# Mutating a nanobody against a pyrin domain-containing protein

The target was a pyrin domain-containing protein from Percomorphaceae: MSSDPEEILLGILEDLGHEDFDNFQWYLWHDRVLEGFKSIPKSKLEGLDRKNTVDEMIQAYSIHTLKVTKMVLEKMKMMGLWEKHEKKIPKPEGKSWKHENLMMF

The starting nanobody was: QVQLVESGGGLVQPGGSLRLSCAASGFTIGFYHMYWVRQAPGKGPEWLSHMYALVDATKYTDSVKGRFTISRDNAKNTLYLQMNSLKPDDTAVYYCVASSWRDRDRLYWGQGTQVTVSS

This is the structural model for those sequences.
């Protein structure tokens, strides 16, 4: 069953321990870590909880928010966490689900 | 400050097509869950289609699946409903509706646009 993309992202961040969540935010504010995407300034992210971090990512990345999430988890060597949640992502109606369709977000 | 303004309704013959537009202001359309809802005289609202926030995913009710297509243009901050193969039963006021993930009980409604399918 599909979940809303915002809740999928929140679930991912809630599965991160405190140190891993800090590292996740570190990747978001460092330039050139996320190829093709602008960093979010440290001043907007430091001290934020997980739910407000979701809001900042939505504002910065819009329809690419889950793609950026995947990219950060890849850098952190935590693709198992991504794979745990990715099957909940809503699919376009009438299209078969493919693992690689996440690249289209 | 959030506003949704529908347009493109009118009188059309059965079998015809119309394209409804919903211009959004005060928020970025891709951040919100967007819907088309219609209400025919004497009936309750019918939720026709859902465009998910953040992803390229949509849902349709059975009565319009295959005939109607929801889409959005992020550059114009506009939601669309392409309506094909229109039937007299499609006659209704059509509304654009938005909801956010943080407050799903709060819905933002447009004013509606009348669609009349008649010979």
């Amino acid at each position: 069953m599909s979940s809303d993309p915002e809740e999928i992202l929140l679930g991912i961040l809630e599965d991160l321990g405190h140190e891993d969540f800090d590292n996740f935010q570190w990747y978001l504010w460092h330039d050139r870590v996320l190829e093709g995407f602008k960093s979010i300034p440290k001043s907007k992210l430091e001290g934020l909880d997980r739910k407000n971090t979701v809001d900042e990512m939505i504002q910065a990345y819009s329809i690419h928010t889950l793609k950026v999430t995947k990219m950060v988890l890849e850098k952190m060597k935590m693709m198992g966490l991504w794979e745990k949640h990715e099957k909940k992502i809503p699919k376009p109606e009438g299209k078969s689900w493919k693992h690689e369709n996440l690249m289209m977000f | 400050q959030v506003q949704l303004v529908e347009s493109g309704g009118g009188l059309v013959q059965p079998g015809g097509s119309l394209r409804l537009s919903c211009a959004a202001s005060g928020f970025t359309i891709g951040f919100y869950h967007m819907y088309w809802v219609r209400q025919a005289p004497g009936k309750g609202p019918e939720w026709l289609s859902h465009m998910y926030a953040l992803v390229d995913a949509t849902k349709y009710t059975d009565s319009v699946k295959g005939r109607f297509t929801i889409s959005r243009d992020n550059a114009k901050n506009t939601l669309y409903l392409q309506m094909n193969s229109l039937k007299p039963d499609d006659t209704a006021v059509y509304y654009c509706v938005a909801s956010s993930w943080r407050d799903r009980d709060r819905l933002y409604w447009g004013q509606g646009t009348q669609v009349t399918v008649s010979s």

The site combined an acidic patch (target D4, E6 and E7), a helical face from K51 to Q59, and a loop around P90. The binder's CDR3 lay against the acidic patch and the helix, CDR1 reached target E6, I58 and S62, and CDR2 spanned P5 and P90. Numbering is sequential along each chain and follows no antibody scheme. All structures and binding effects were computed, not measured.

## Step 1: S100R

S100R in CDR3 was predicted to be advantageous and was carried forward. The serine had no consistent partner, whereas arginine formed a salt bridge with target D55, a plausible source of the gain. The binder also shifted, and its R102 lost both its packing on target D55 and its close approach to positively charged K51.

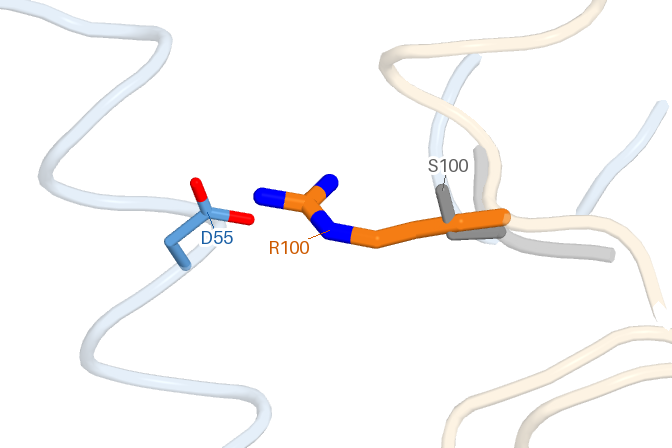
S100R near target D55, with the old side chain gray, the new one orange and target residues blue. Each close-up shows one of several predicted models, with close polar atoms joined by dashes; the text counts only contacts that most of the models share.

## Step 2: F31V

With F31V in CDR1, the binder was predicted to bind much more tightly, and this became the parent sequence. Phenylalanine had rested against target I58, Q59 and S62, while valine kept only I58 and S62. This surface may suit a compact side chain better than a ring.

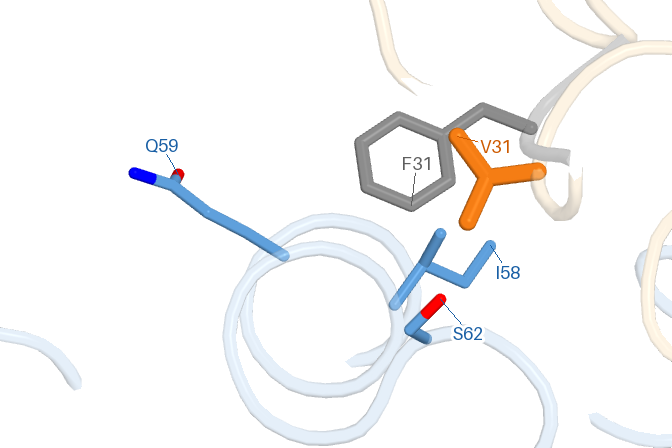
F31V beside target I58, Q59 and S62.

## Step 3: A57S

A57S in CDR2 was predicted to be tolerated but was not kept. Serine retained alanine's packing on target P90 and K91 and added a hydrogen bond to the P90 backbone. That bond may only have repaid the cost of taking the hydroxyl out of water.

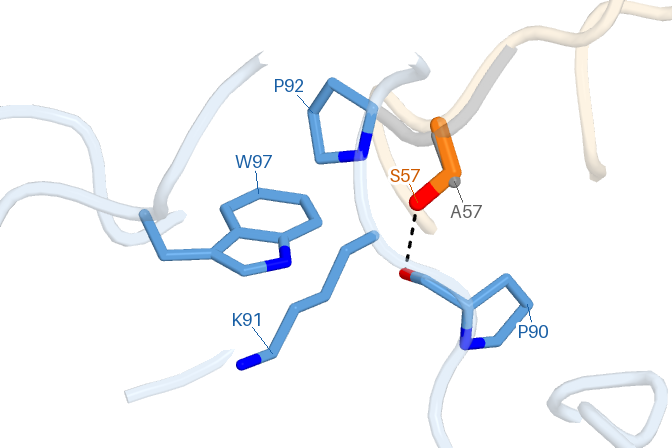
A57S with target P90, K91, P92 and W97.

## Step 4: H33N and A57D

Together, H33N in CDR1 and A57D in CDR2 were computed to be highly unfavorable and were discarded. Binder H33 had packed against target D4 and E6 and hydrogen-bonded to E6, while A57 lay on the P90 loop. The variant could not be placed reliably, so its contacts offered no explanation.

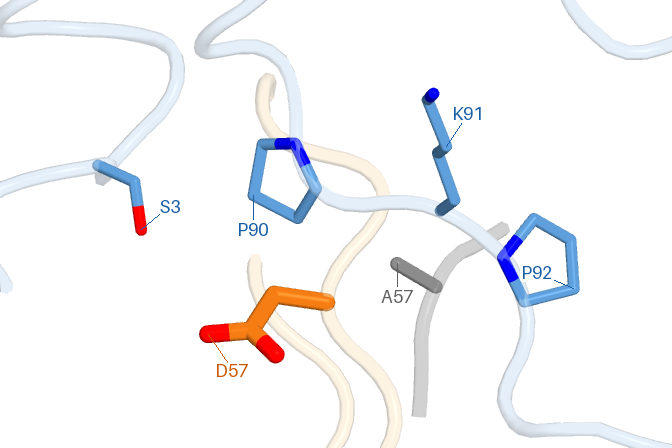
A57D overlaid on the earlier pose, near target P90, K91 and P92.

## Step 5: W101Y

The CDR3 mutation W101Y was predicted to diminish binding, so tryptophan stayed. Tyrosine preserved the contact with target E6 and the hydrogen bond to D55 but lost E7, L10 and V54, suggesting that one ring covered too little surface. Binder R102 also lost its hydrogen bond to target N52, and R104 its salt bridge to E7.

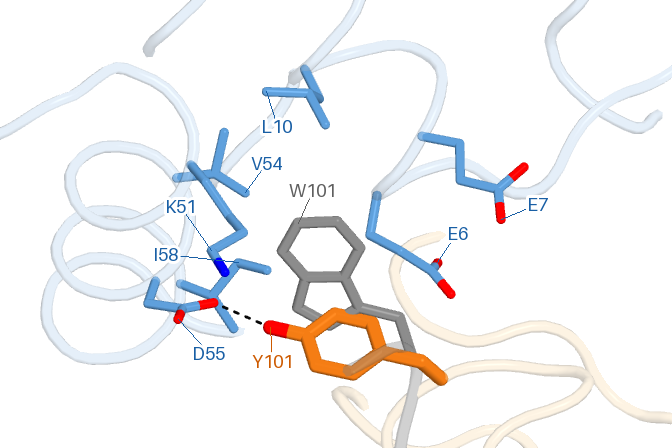
W101Y among target E6, E7, L10, V54 and D55.

## Step 6: A53Y and R102S

Combining A53Y in CDR2 with R102S in CDR3 was far inferior by the score, and neither was kept. Binder A53 had only grazed target P5 and E6, but R102 had engaged K51, N52 and D55. Lost charge pairing or crowding by tyrosine could be responsible, though no trustworthy pose was available to tell.

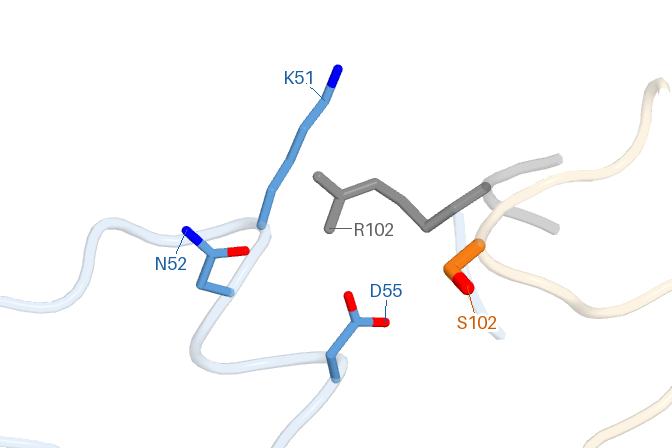
R102S overlaid on the earlier pose, with target K51, N52 and D55.

## Step 7: D56I and A57D

The CDR2 pair D56I and A57D was predicted to be severely damaging and was dropped. Binder position 56 remained at the fringe of target P92. The new D57 kept the packing on target P90 and K91 and even hydrogen-bonded to the K91 backbone, so the contacts did not explain the loss. Partly burying a carboxylate is one possible cost.

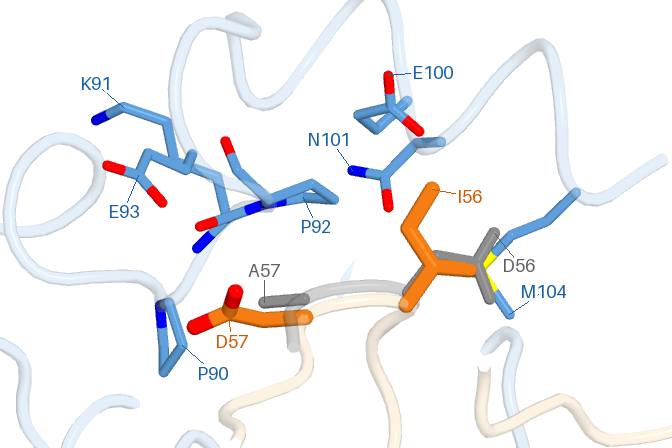
D56I and A57D near target P90, K91, P92 and E93.

## Step 8: A53S and W101N

A variant carrying A53S and W101N was predicted to bind far more weakly, leaving the parent sequence unchanged. Serine, like alanine, hardly reached the target. Asparagine merely brushed target D4 and E6, giving up tryptophan's broad packing and its bond to D55, while binder H33 and R102 also lost contacts. W101N seemed the likelier cause, though it was not tested alone.

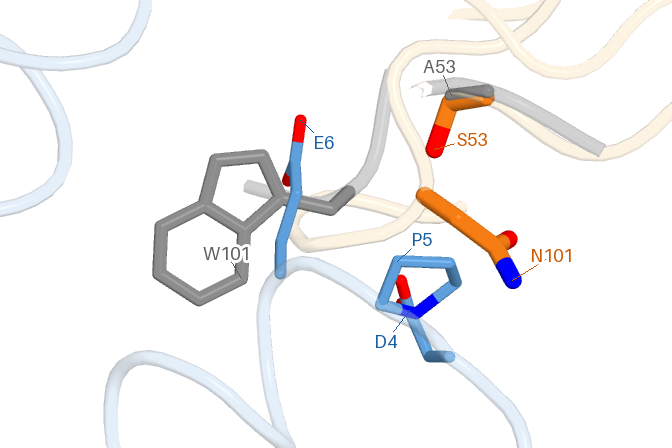
W101N and A53S by target D4, P5 and E6, with the old binder overlaid on the new pose.

## Step 9: Y52M

Y52M in CDR2 was computed to be neutral and was not adopted. Methionine touched target P90, as tyrosine had, and also reached D4. Elsewhere, binder Y60 gained target G94 while binder A57 lost K91, perhaps an even trade.

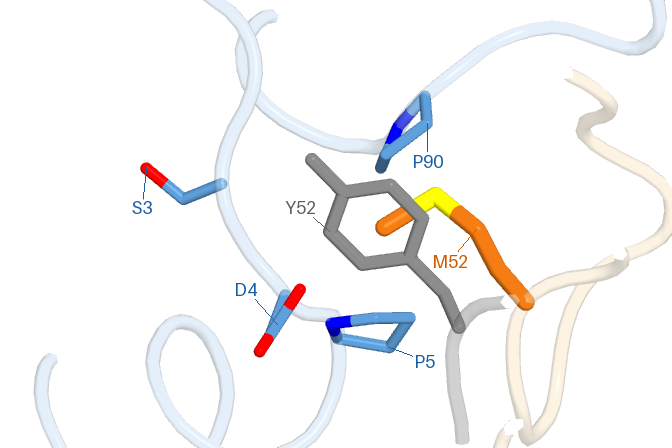
Y52M with target D4, P5 and P90.

## Step 10: D56L

By the score, D56L was level with the parent sequence, which stayed in place. Aspartate had skimmed target P92, and leucine added only a glancing contact with M103. Tolerance of a hydrophobic residue here pointed toward A57D as the problem in step 7, without proving it.

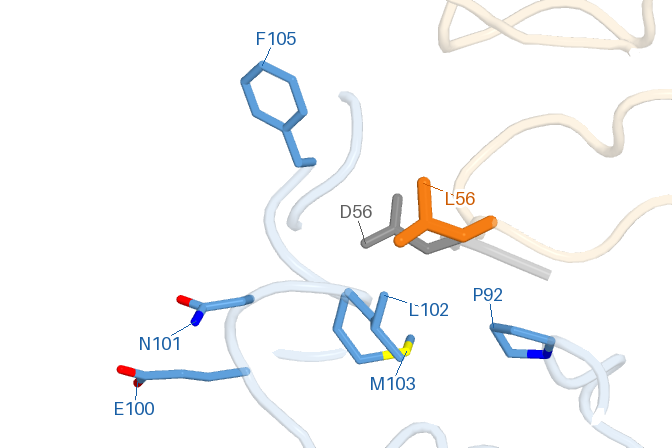
D56L near target P92 and M103.

## Step 11: Y52L

Y52L made little difference to predicted binding and was set aside. Leucine kept target P90 and added P5. New contacts also appeared between binder W47, T58 and Y60 and target H99, K95 and G94, respectively, without evident benefit.

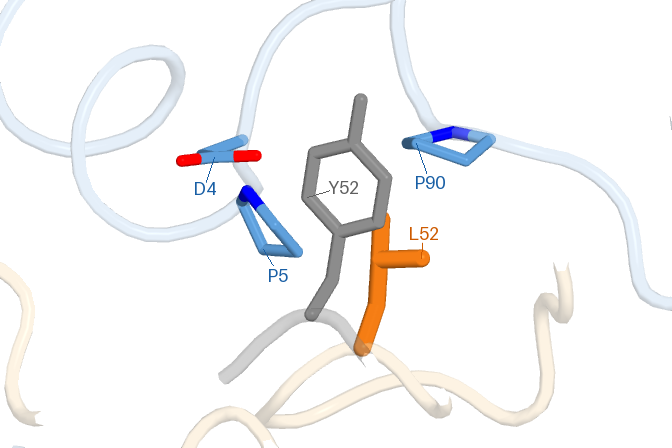
Y52L beside target D4, P5 and P90.

## Step 12: L54F

L54F in CDR2 was computed to be unfavorable, so leucine remained. Phenylalanine retained target P5, E6 and I58 and reached T65, but binder R104 lost its salt bridge to target E7. The larger ring may have disturbed the neighboring fit.

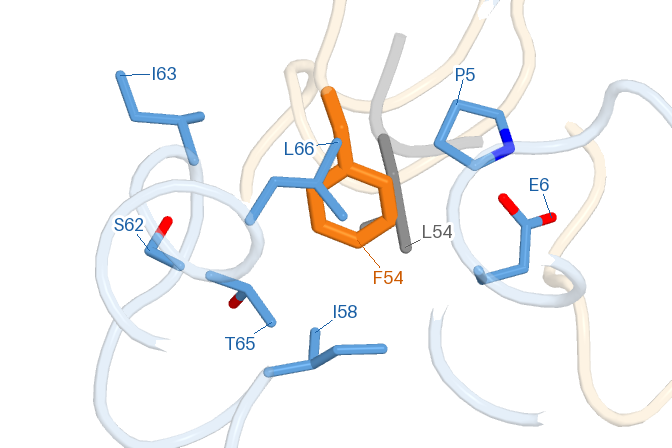
L54F among target P5, E6, I58 and T65.

## Step 13: V55I and R102D

V55I in CDR2 with R102D in CDR3 was predicted to diminish binding sharply and was rejected. Isoleucine extended valine's contact with target P5 to L66 and P90, while binder A57 lost its loop contacts. Aspartate at 102 paired with target K51 but gave up the bond to N52 and put a negative charge beside D55, arginine's former partner. That repulsion was a plausible cause, though not an isolated one.

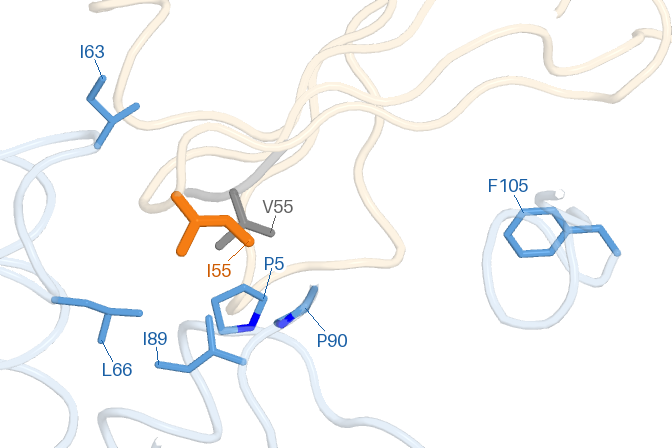
V55I with target P5, L66 and P90.

## Step 14: W101L

On its own, W101L was predicted to be highly damaging and was not retained. Leucine packed on target E6 and I58 but lost E7, L10 and V54, and its side chain could not hydrogen-bond to D55. The binder shifted, breaking the salt bridges from R100 to target D55 and from R104 to target E7. Tryptophan thus appeared to anchor CDR3.

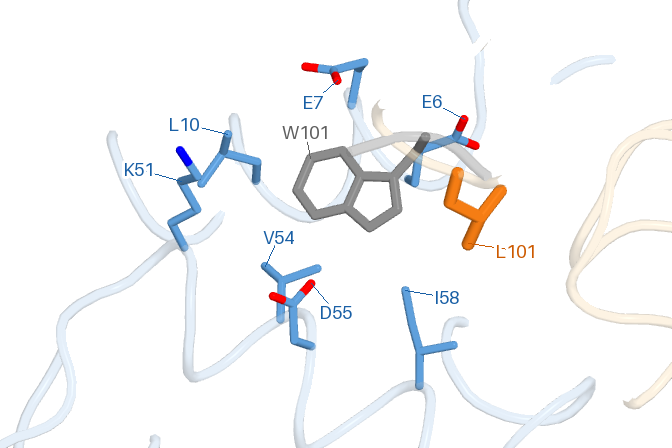
W101L among target E6, E7, L10, V54, D55 and I58.

## Step 15: V31Y and T58A

V31Y in CDR1 plus T58A in CDR2 was far inferior by the score, and the parent sequence stood. Tyrosine kept target I58 and S62 and added packing and a backbone hydrogen bond at Q59, while binder position 58 stayed marginal. These contacts did not account for the drop, although it echoed the poorer showing of phenylalanine at 31.

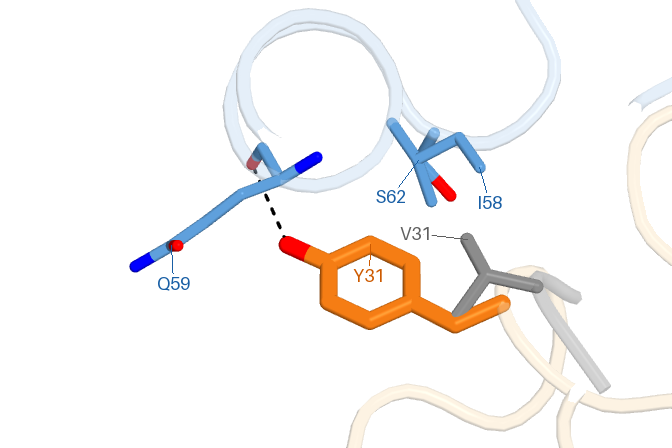
V31Y beside target I58, Q59 and S62.

## Step 16: Y52I

Y52I was predicted to be tolerated, with no gain to carry forward. Isoleucine held target P90 and added P5, as leucine had. Apparently, several hydrophobic shapes could cover this proline equally well.

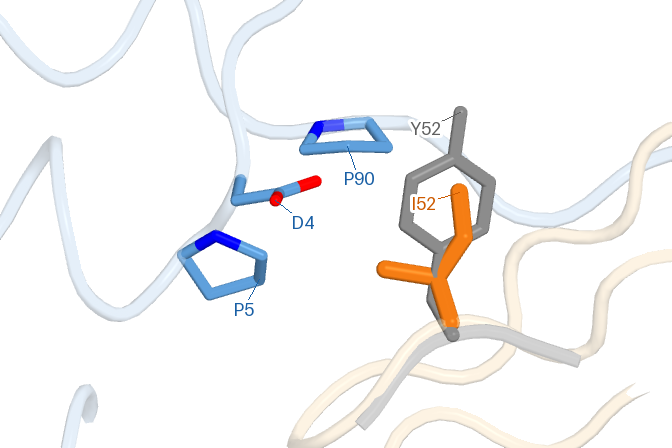
Y52I near target D4, P5 and P90.

## Step 17: T28N and V31N

The CDR1 mutations T28N and V31N were predicted to boost binding, and both were kept. Threonine had scarcely met target S62, whereas N28 hydrogen-bonded to it. Binder N31 preserved valine's packing on target I58 and S62 and also bonded to S62. Small amides seemed well matched to this polar spot, but their separate contributions were unknown.

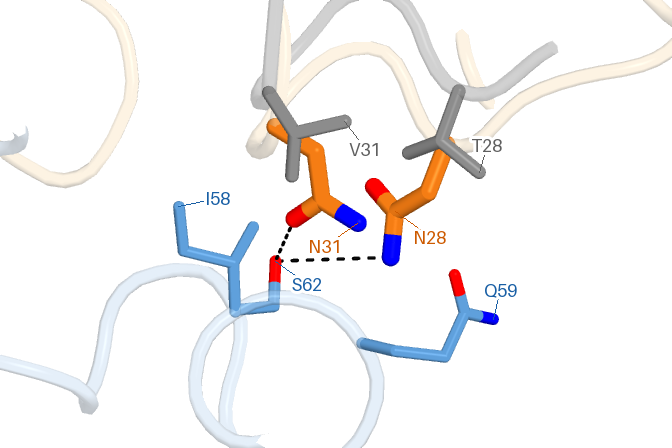
T28N and V31N with target I58, Q59 and S62.

## What the predictions favored

The best design carried T28N, F31N and S100R and was predicted to bind far more tightly than the start, with a confidently modelled interface: QVQLVESGGGLVQPGGSLRLSCAASGFNIGNYHMYWVRQAPGKGPEWLSHMYALVDATKYTDSVKGRFTISRDNAKNTLYLQMNSLKPDDTAVYYCVASRWRDRDRLYWGQGTQVTVSS

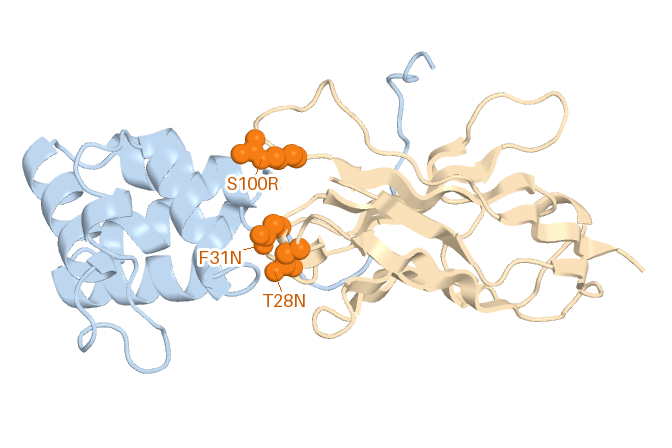
The final complex, with the target pale blue, the binder pale orange and side chains that differ from the start as orange spheres.

The predictions favored tryptophan at binder position 101, where it covered target E6, E7, L10 and V54 and hydrogen-bonded to D55. Around it, arginines matched the target's acids, with R100 and R102 facing D55 and R104 facing D4 and E7. In CDR1, a compact residue did best at 31, particularly with asparagines at both 28 and 31 bonding to target S62, while H33 held E6.

In CDR2, leucine was preferred to phenylalanine at 54. Position 52 accepted several hydrophobic residues, 56 accepted leucine, and 57 accommodated alanine or serine. The final model also set binder W47, Y60 and their neighbors against the target loop around W97, although those two positions were never varied.

The clearest changes to avoid were shrinking binder W101 and placing an aromatic ring at 31 or 54. Replacing H33 or R102, or putting aspartate at 57, also looked unfavorable, but that evidence came only from paired mutations.